Nanobody mutations against a DUF469 domain-containing protein

Target, a DUF469 domain-containing protein from Betaproteobacteria (possibly one domain of it): MLTSLSARKLARLNRRQRKKRHVAEFQELGFALSVSFHTPLDEAARDAYFDALIGTVEGLGLAYGGGDTGGFVTVSGRGSVSPAQRDSLLAWLRGWPAVAEARAGDWQDAWYGWN

Starting binder, a nanobody of 126 residues: QVQLQESGGGLVMTGGSLRLSCAVSGRTSSTWAMAWFRQAPGKEREFVSGMNWNSGRSYSADSVKDRFTISRDKTKNTVYLQMNSLKPEDTAVYYCAAFVRGSGGYKPEPANAKYWGQGTQVTVSS

Modelled complex:
């Protein structure tokens, strides 16, 4: 569900209202990330992995929320995550030796899709 | 490592307004979101409104989305909940919660928050 407004009500909004509500052409998209490891990480390995993950995410202009195996990825500023940013993050994850699998979910609304 | 202290609760008439504050202290470098939850007597703690720490994006439960606004004063390490058009159904203890990267999932559920405040009572009378 990308918006709580009905299609009829959404169609009545003017440009300013759409911008303030972050809907339609002003919608911003992110995605859910899931990661599994070949074996459980000890504390040191988890810390090293997670520090590197956050550094990579931020280096791509993105932001991460959640745990070590699953979280939500958005851009740090305004706008939507691009396919290139998502694909770069996935490629980095899949190259990390401990990571068995990394998946991105479908595009989701960054304002209304947290729940 | 993170301490949260709510304030600003009280008794208010239906239709009135309150502003809750959550003072955040300690090490906040890994905090990725802050949220308000509430718990009415005999009910489970439920999500009210949350804000992404980095982007400032916010969202609220459908029951309050047109009436409550979460915000942050970056210079004071304080999170606010502006509550307008209050109804008796809003009567509850309100809790501030912090979500920390590497701890819990990302969804706005009590189990995913790492740190909690002590709560502040809001009572809305007819």
């Amino acid at each position: 569900m990308l918006t709580s407004l009905s299609a009829r009500k959404l169609a009545r909004l003017n440009r300013r209202q759409r911008k303030k509500r972050h809907v339609a052409e002003f919608q911003e998209l992110g995605f859910a990330l899931s990661v599994s490891f070949h074996t459980p990480l000890d504390e040191a390995a988890r810390d090293a992995y997670f520090d590197a993950l956050i550094g990579t995410v931020e280096g791509l202009g993105l932001a991460y929320g959640g745990g070590d195996t699953g979280g939500f990825v958005t851009v740090s500023g305004r706008g939507s995550v691009s396919p290139a940013q998502r694909d770069s993050l996935l490629a980095w994850l899949r190259g990390w030796p401990a990571v068995a699998e990394a998946r991105a979910g479908d595009w989701q609304d960054a304002w209304y899709g947290w729940n | 490592q993170v301490q949260l202290q709510e304030s600003g609760g009280g008794l208010v008439m239906t239709g009135g307004s309150l502003r809750l504050s959550c003072a955040v202290s300690g090490r906040t470098s890994s905090t990725w979101a802050m949220a308000w939850f509430r718990q009415a007597p005999g009910k489970e703690r439920e999500f009210v409104s949350g804000m992404n720490w980095n982007s400032g994006r916010s969202y609220s439960a459908d029951s309050v989305k047109d009436r409550f606004t979460i915000s942050r004063d970056k210079t004071k390490n304080t999170v606010y909940l502006q509550m307008n058009s209050l109804k008796p159904e809003d009567t509850a203890v309100y809790y501030c919660a912090a979500f920390v990267r590497g701890s819990g999932g990302y969804k706005p559920e009590p189990a995913n928050a790492k740190y909690w405040g002590q709560g502040t009572q809001v009572t809305v009378s007819s």

The site on the target includes glycine-rich strands and loops from Tyr64 to Gly79, a helical surface carrying Phe50, Ile54 and Glu58, the loop residue Glu28, and an aromatic tail from Ala110 to Asn115. The binder meets it mainly through its three binding loops, CDR1, CDR2 and CDR3. Numbering is sequential along each chain and follows no antibody scheme. Every structure and binding outcome here comes from computation, not measurement. The starting binder is the first running best.

1. Q: Is Arg57 to Glu harmful or helpful? A: Very harmful, by prediction. In CDR2, Arg57 forms a salt bridge with target Glu28, hydrogen-bonds to the target backbone at Gly77 and Gly79, and rests on target Ala110 and Trp111. The variant has no reliable bound structure. Glutamate cannot donate those hydrogen bonds and would probably repel Glu28.

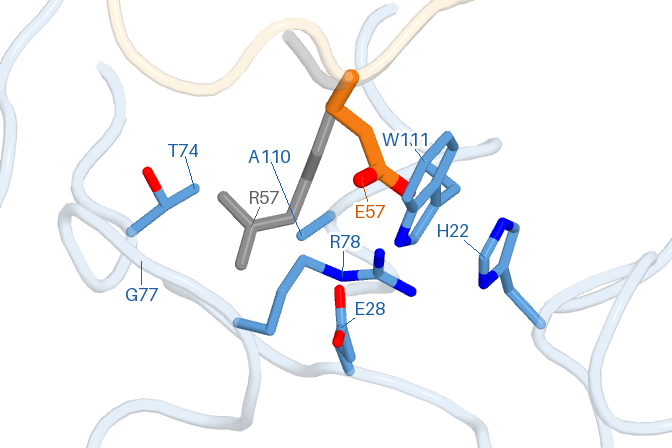
Arg57 to Glu is overlaid on the earlier pose, with the old side chain gray, the new one orange, and target residues including Glu28, Gly77 and Trp111 blue. Dashes in these pictures mark polar contacts in a single prediction; a bond that most other predictions lack is treated as absent in the text.

2. Q: What is the net effect of Trp32 to Tyr with Lys107 to Arg? A: A large loss in predicted binding. Trp32 in CDR1 lies against target Gly65, Gly66 and Trp114, while Lys107 in CDR3 only grazes Trp114. The variant cannot be placed with confidence. A smaller ring may cover the flat glycine surface less well, but the two mutations are not separated.

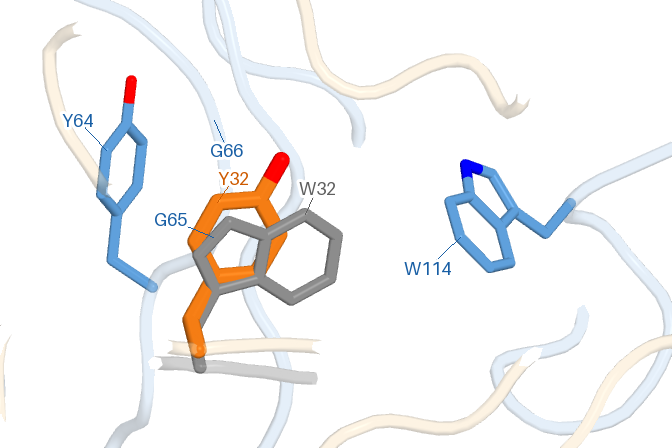
Trp32 to Tyr is shown with target Tyr64, Gly65, Gly66 and Trp114.

3. Q: Does Gly104 to Leu bring stronger binding? A: No, predicted binding weakens greatly. Gly104 in CDR3 makes a backbone hydrogen bond with the backbone of target Gly67, and with leucine no dependable complex emerges. Glycine allows backbone angles that other residues resist, which this loop may need.

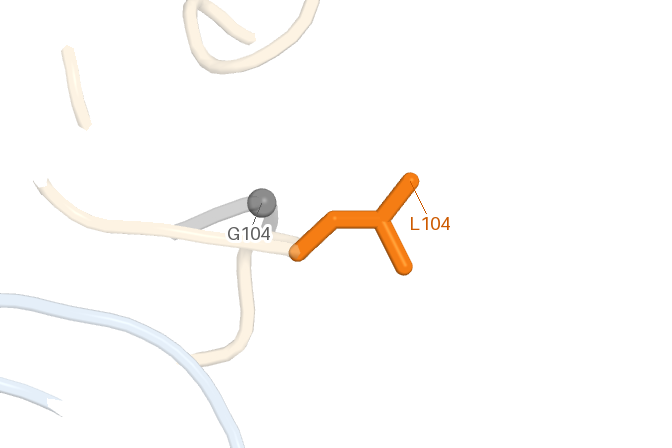
Gly104 to Leu is shown, with no target residue near enough to draw.

4. Q: Is Ser103 to Leu deleterious? A: Yes, predicted binding falls. Ser103 in CDR3 brushes target Gly66 and Gly67. Leucine gains contact with target Arg46, and binder Tyr106 gains packing on target Trp114. However, binder Arg57 loses its hydrogen bond to target Gly79, and binder Arg101 loses its salt bridge with target Glu58 and its packing on Tyr64. The added bulk may shift the binder away from more useful contacts.

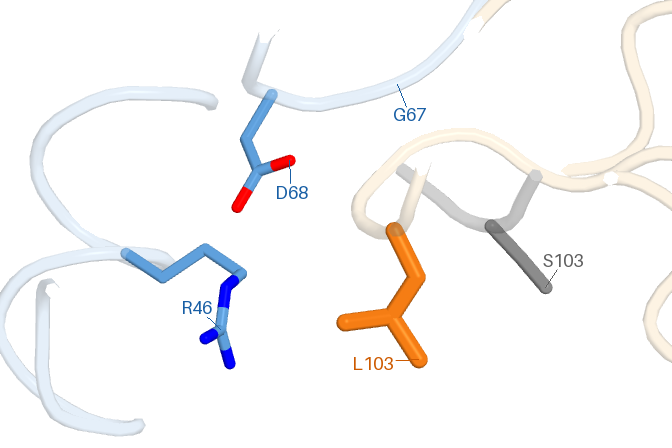
Ser103 to Leu is shown with target Arg46, Gly67 and Asp68.

5. Q: Is Val100 to Thr harmful or helpful? A: Very harmful, as modelled. Val100 in CDR3 makes only glancing contact with target Gly66, and the variant's placement is uncertain, so the contacts do not explain the loss. Threonine is similar in shape but more polar, and might disturb packing that supports the loop.

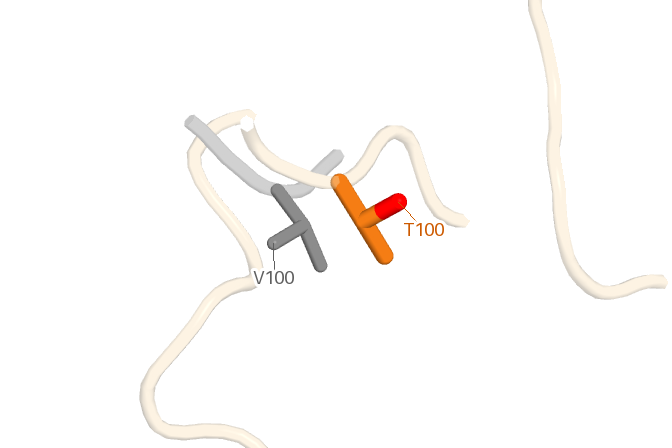
Val100 to Thr is shown, with no target residue in drawing range.

6. Q: What is the net effect of Gly104 to Asn? A: A large computed loss. Glycine provides the backbone link to target Gly67, whereas asparagine yields no trustworthy pose. Since both a polar and a hydrophobic replacement fare badly, glycine's small size or backbone freedom is probably what matters.

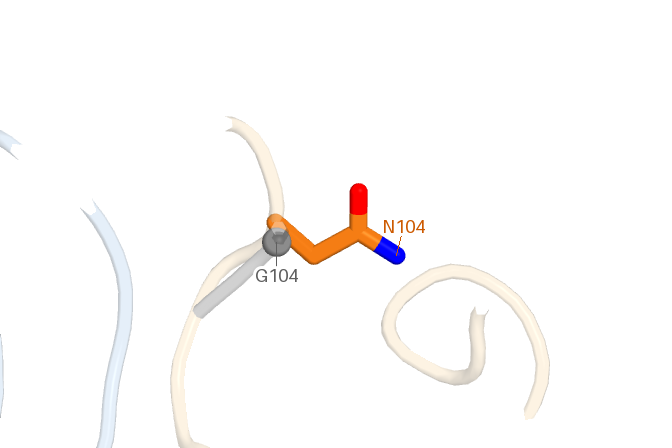
Gly104 to Asn is shown, with no target residue close enough to include.

7. Q: Does Asn54 to Gln with Tyr106 to Asn strengthen binding? A: No, it is predicted to be far weaker. Asn54 in CDR2 has no lasting target contact. Tyr106 in CDR3 sits against target Ala32, Gly71 and Phe72, and its backbone hydrogen-bonds to target Trp114. The variant's binding mode is unresolved. Losing the ring is the likelier cause, though neither mutation is tested alone.

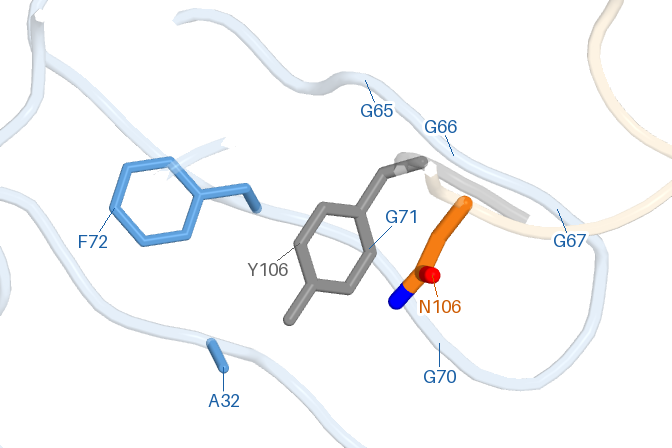
Tyr106 to Asn is shown with target residues including Ala32, Gly71 and Phe72.

8. Q: Is Lys107 to Asp deleterious? A: Yes, severely so in the prediction. Lys107 only skims target Trp114, and the variant gives no reliable complex. So light a contact does not explain the result. The reversed charge or shorter side chain might alter the shape of CDR3.

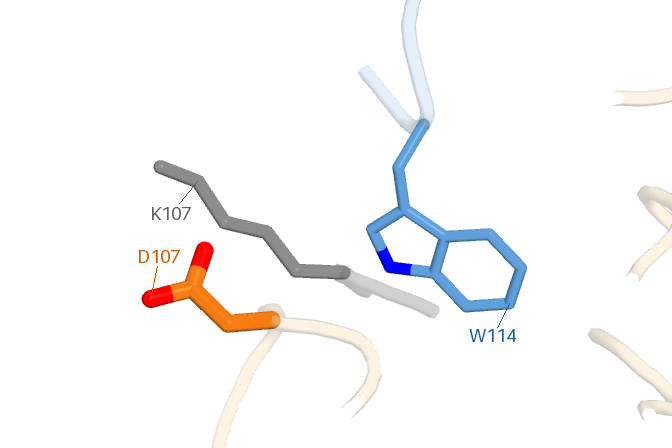
Lys107 to Asp is shown with target Trp114.

9. Q: Is Tyr59 to Phe with Pro108 to Trp harmful or helpful? A: Helpful, by prediction. In CDR2, Tyr59 rests on target Trp111, whereas Phe59 meets target Tyr112 and Asn115. In CDR3, Pro108 touches target Trp114 and Asn115, whereas Trp108 packs against Trp114 and hydrogen-bonds with it backbone to backbone. Binder Asn52 and Tyr106 gain packing on Trp114, though Tyr106 loses its hydrogen bond there, and binder Lys107 bonds to the backbone of target Asn115. Replacing proline frees a backbone NH, which may help grip the tail, but the credit belongs to the pair. This design becomes the running best.

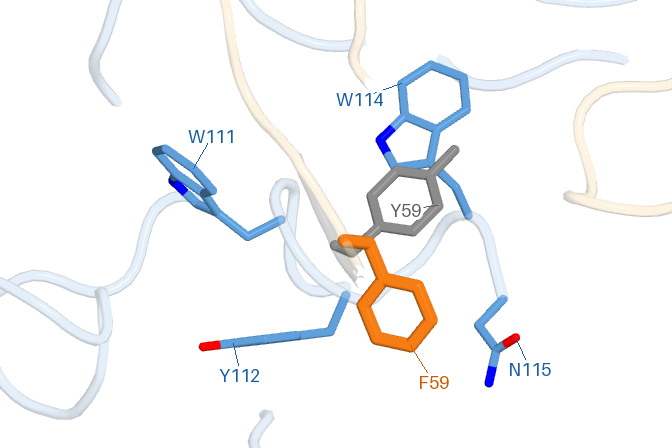
Tyr59 to Phe is shown with target Trp111, Tyr112, Trp114 and Asn115.

10. Q: What is the net effect of Arg57 to Lys with Tyr106 to Leu? A: A large predicted loss. Despite the nearby positive charge of target Arg78, binder Arg57 pairs with target Glu28 and bonds to the target backbone at Val75, Gly77 and Gly79. Tyr106 lies on target Ala32, Gly71, Phe72 and Trp114. The variant finds no convincing pose. Keeping charge at one position and hydrophobicity at the other seems insufficient, although either mutation could be responsible.

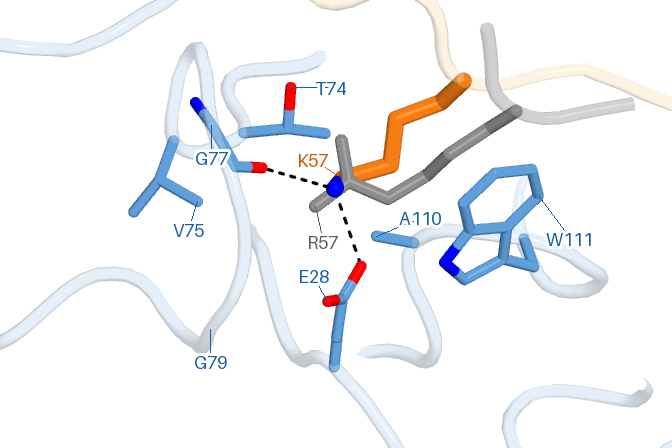
Arg57 to Lys is shown with target residues including Glu28, Val75, Gly77 and Gly79.

11. Q: Does Ser58 to Tyr with Phe59 to Ile bring stronger binding? A: No, predicted binding roughly matches the running best. In CDR2, Ser58 hardly reaches target Trp111, while tyrosine packs against it. Ile59 keeps phenylalanine's contact with target Tyr112 but loses Asn115. A gain and a loss may cancel, and neither mutation is carried forward.

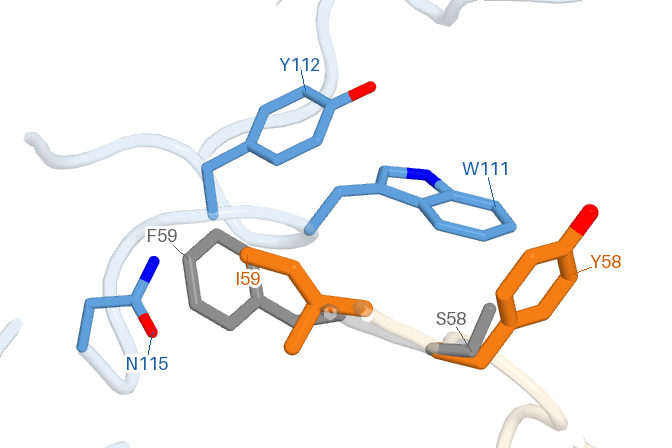
Ser58 to Tyr and Phe59 to Ile are shown with target Trp111, Tyr112 and Asn115.

12. Q: Is Arg57 to Ile deleterious? A: Yes, computed binding drops sharply. The variant cannot be reliably positioned. Isoleucine could offer hydrophobic surface to target Ala110 and Trp111, but cannot reproduce arginine's salt bridge with target Glu28 or its hydrogen bonds to the target backbone. As with glutamate, losing that polar network is the likely cost.

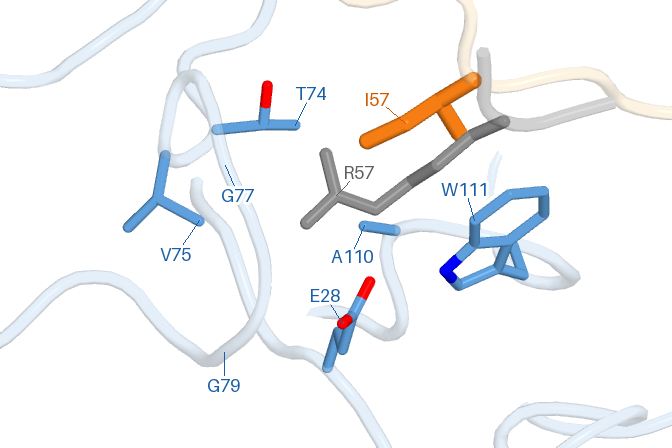
Arg57 to Ile is shown with target residues including Glu28, Ala110 and Trp111.

13. Q: Is Arg101 to Tyr harmful or helpful? A: Helpful, as modelled. Arg101 in CDR3 lies on target Phe50 and Ile54, forms a salt bridge with target Glu58, and bonds to the backbone of target Tyr64. Tyrosine gives up those polar links and packs against Phe50, Ile54 and Tyr64. Elsewhere, binder Ser55 gains contact with target Ser76, and binder Arg57 a hydrogen bond to target Thr74. An aromatic ring appears to suit this hydrophobic patch well enough to outweigh the salt bridge. Tyr101 joins Phe59 and Trp108 in the running best.

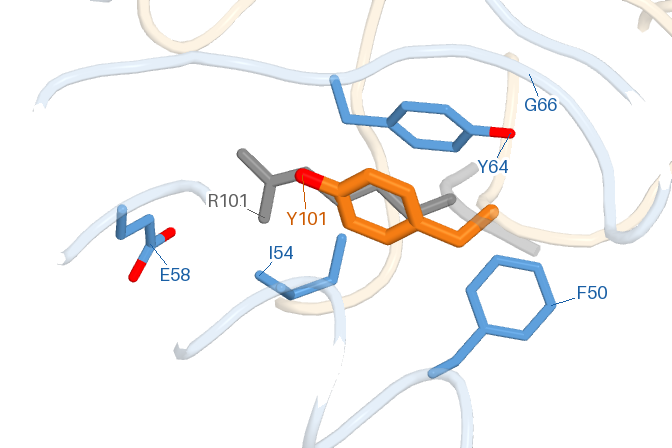
Arg101 to Tyr is shown with target Phe50, Ile54, Glu58, Tyr64 and Gly66.

14. Q: What is the net effect of Arg57 to Lys with Tyr106 to Phe? A: A large loss in expected binding. Lys57 keeps the salt bridge with target Glu28 and the bond to Gly77, but loses arginine's hydrogen bonds to target Thr74, Val75 and Gly79. Phe106 touches target Gly71, Phe72 and Trp114, just as tyrosine does. The contacts point toward lysine, whose amine cannot span as many partners as arginine's broad guanidinium group, but the missing hydroxyl may also matter.

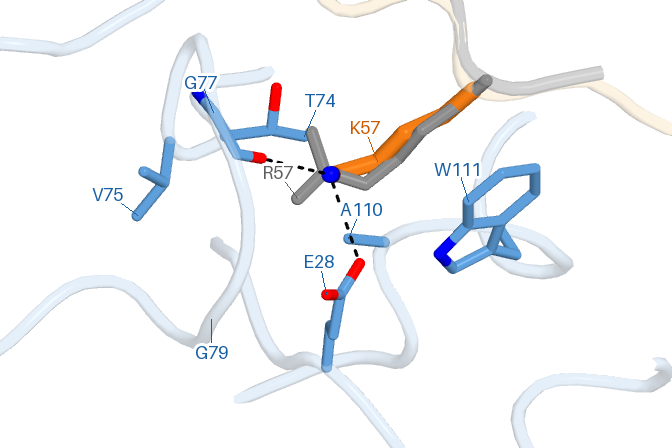
Arg57 to Lys is shown with target residues including Glu28, Thr74, Val75 and Gly77.

15. Q: Does Gly102 to Leu bring stronger binding? A: No, modelled binding is far weaker. The backbone of Gly102 in CDR3 hydrogen-bonds to that of target Gly66, and the leucine variant has no credible bound arrangement. Such a close approach between backbones probably leaves little room for a bulky side chain.

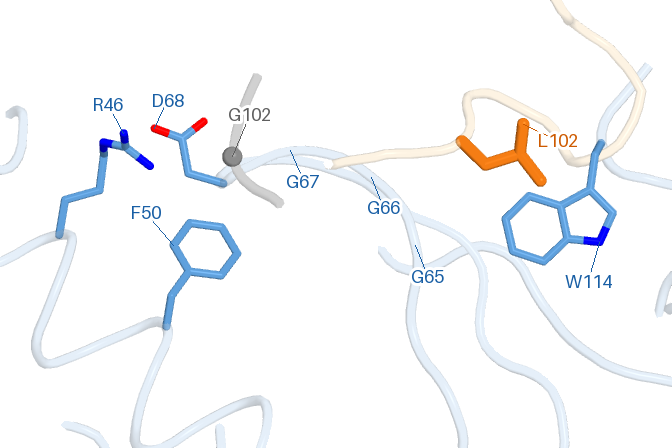
Gly102 to Leu is overlaid on the earlier pose, with target residues including Arg46, Phe50 and Gly66.

16. Q: Is Phe59 to Tyr with Tyr106 to Phe deleterious? A: Yes, strongly so by prediction. Residue 59 leaves target Tyr112 and Asn115 for Leu2, Trp111 and Trp114, and hydrogen-bonds to Trp114 and the backbone of target Ala110. Residue 106 keeps target Gly71 and Trp114 but loses Phe72. Binder Trp32 and Tyr101 gain bonds to the target backbone, yet binder Gly102 loses its bond to target Gly66, and binder Asn52 and Ser55 lose packing. The new hydrogen bonds apparently do not repay the disturbed fit, and neither mutation can be blamed alone.

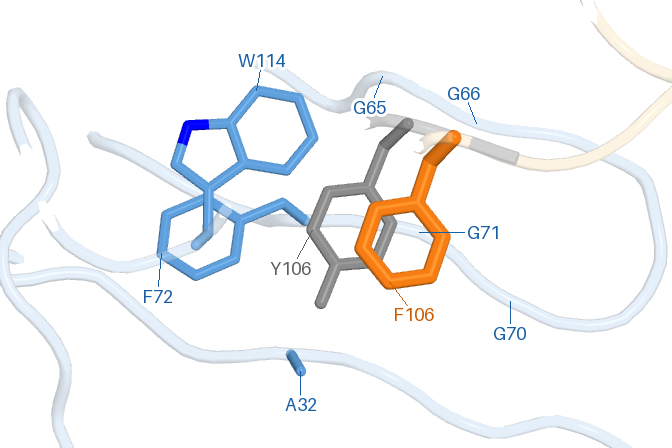
Tyr106 to Phe is shown with target residues including Gly71, Phe72 and Trp114.

17. Q: Is Phe59 to Tyr with Trp108 to Pro harmful or helpful? A: Very harmful, as computed. Residue 59 trades target Tyr112 and Asn115 for Met1 and Trp114. Pro108 still touches target Trp114, but lacks tryptophan's backbone bond to it and contact with Asn115. Binder Ala33 gains packing on Trp114 while binder Asn52 loses it, and binder Tyr101 bonds to the backbone of target Tyr64. This reverses design 9, suggesting that its pair of mutations remains valuable alongside Tyr101.

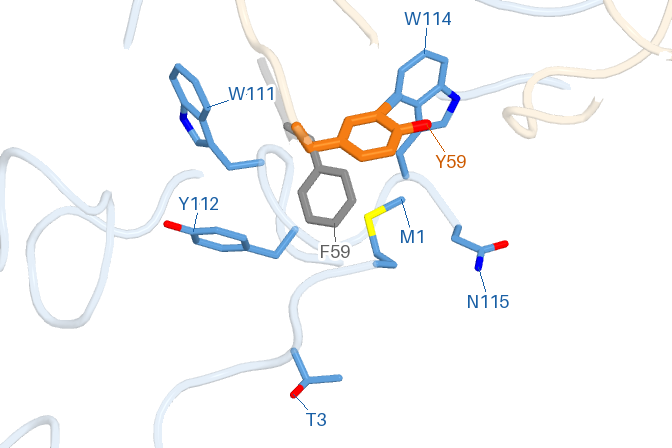
Phe59 to Tyr is shown with target residues including Met1, Tyr112, Trp114 and Asn115.

The overall best is design 13, which carries Tyr59 to Phe, Arg101 to Tyr and Pro108 to Trp. Its interface is modelled with confidence, and its predicted binding is far better than that of the starting binder.

Final sequence: QVQLQESGGGLVMTGGSLRLSCAVSGRTSSTWAMAWFRQAPGKEREFVSGMNWNSGRSFSADSVKDRFTISRDKTKNTVYLQMNSLKPEDTAVYYCAAFVYGSGGYKWEPANAKYWGQGTQVTVSS

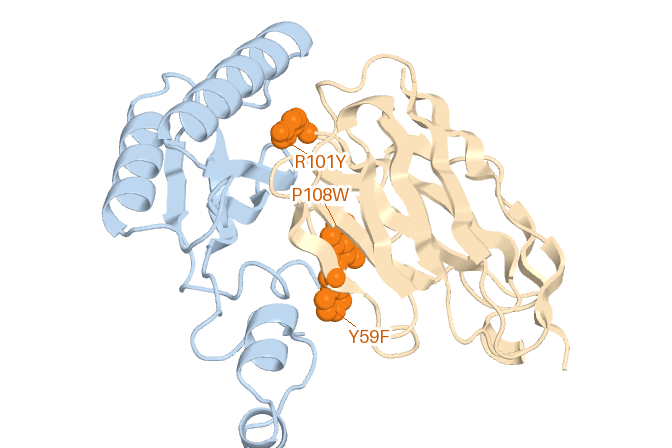
The final complex is shown with the target pale blue, the binder pale orange, and the mutated side chains Phe59, Tyr101 and Trp108 as orange spheres.

The predictions favor a binder that brings its backbone close to the target's glycine-rich stretch and surrounds that contact with aromatic rings. Glycine suits binder positions 102 and 104, which bond to target Gly66 and Gly67. Tyrosine is preferred to arginine at 101, against target Phe50, Ile54 and Tyr64. Phe59 and Trp108 are favored as a pair on the target's tail, and Trp32 and Tyr106 seem worth keeping, though both are changed only alongside other mutations. Position 57 favors arginine, which can pair with target Glu28 while bonding to the nearby backbone.

The predictions discourage replacing Arg57 or either of those glycines, and disfavor leucine at 103, threonine at 100 and aspartate at 107. Those last positions hardly touch the target in the starting binder, so a light contact does not mean that a residue is free to change.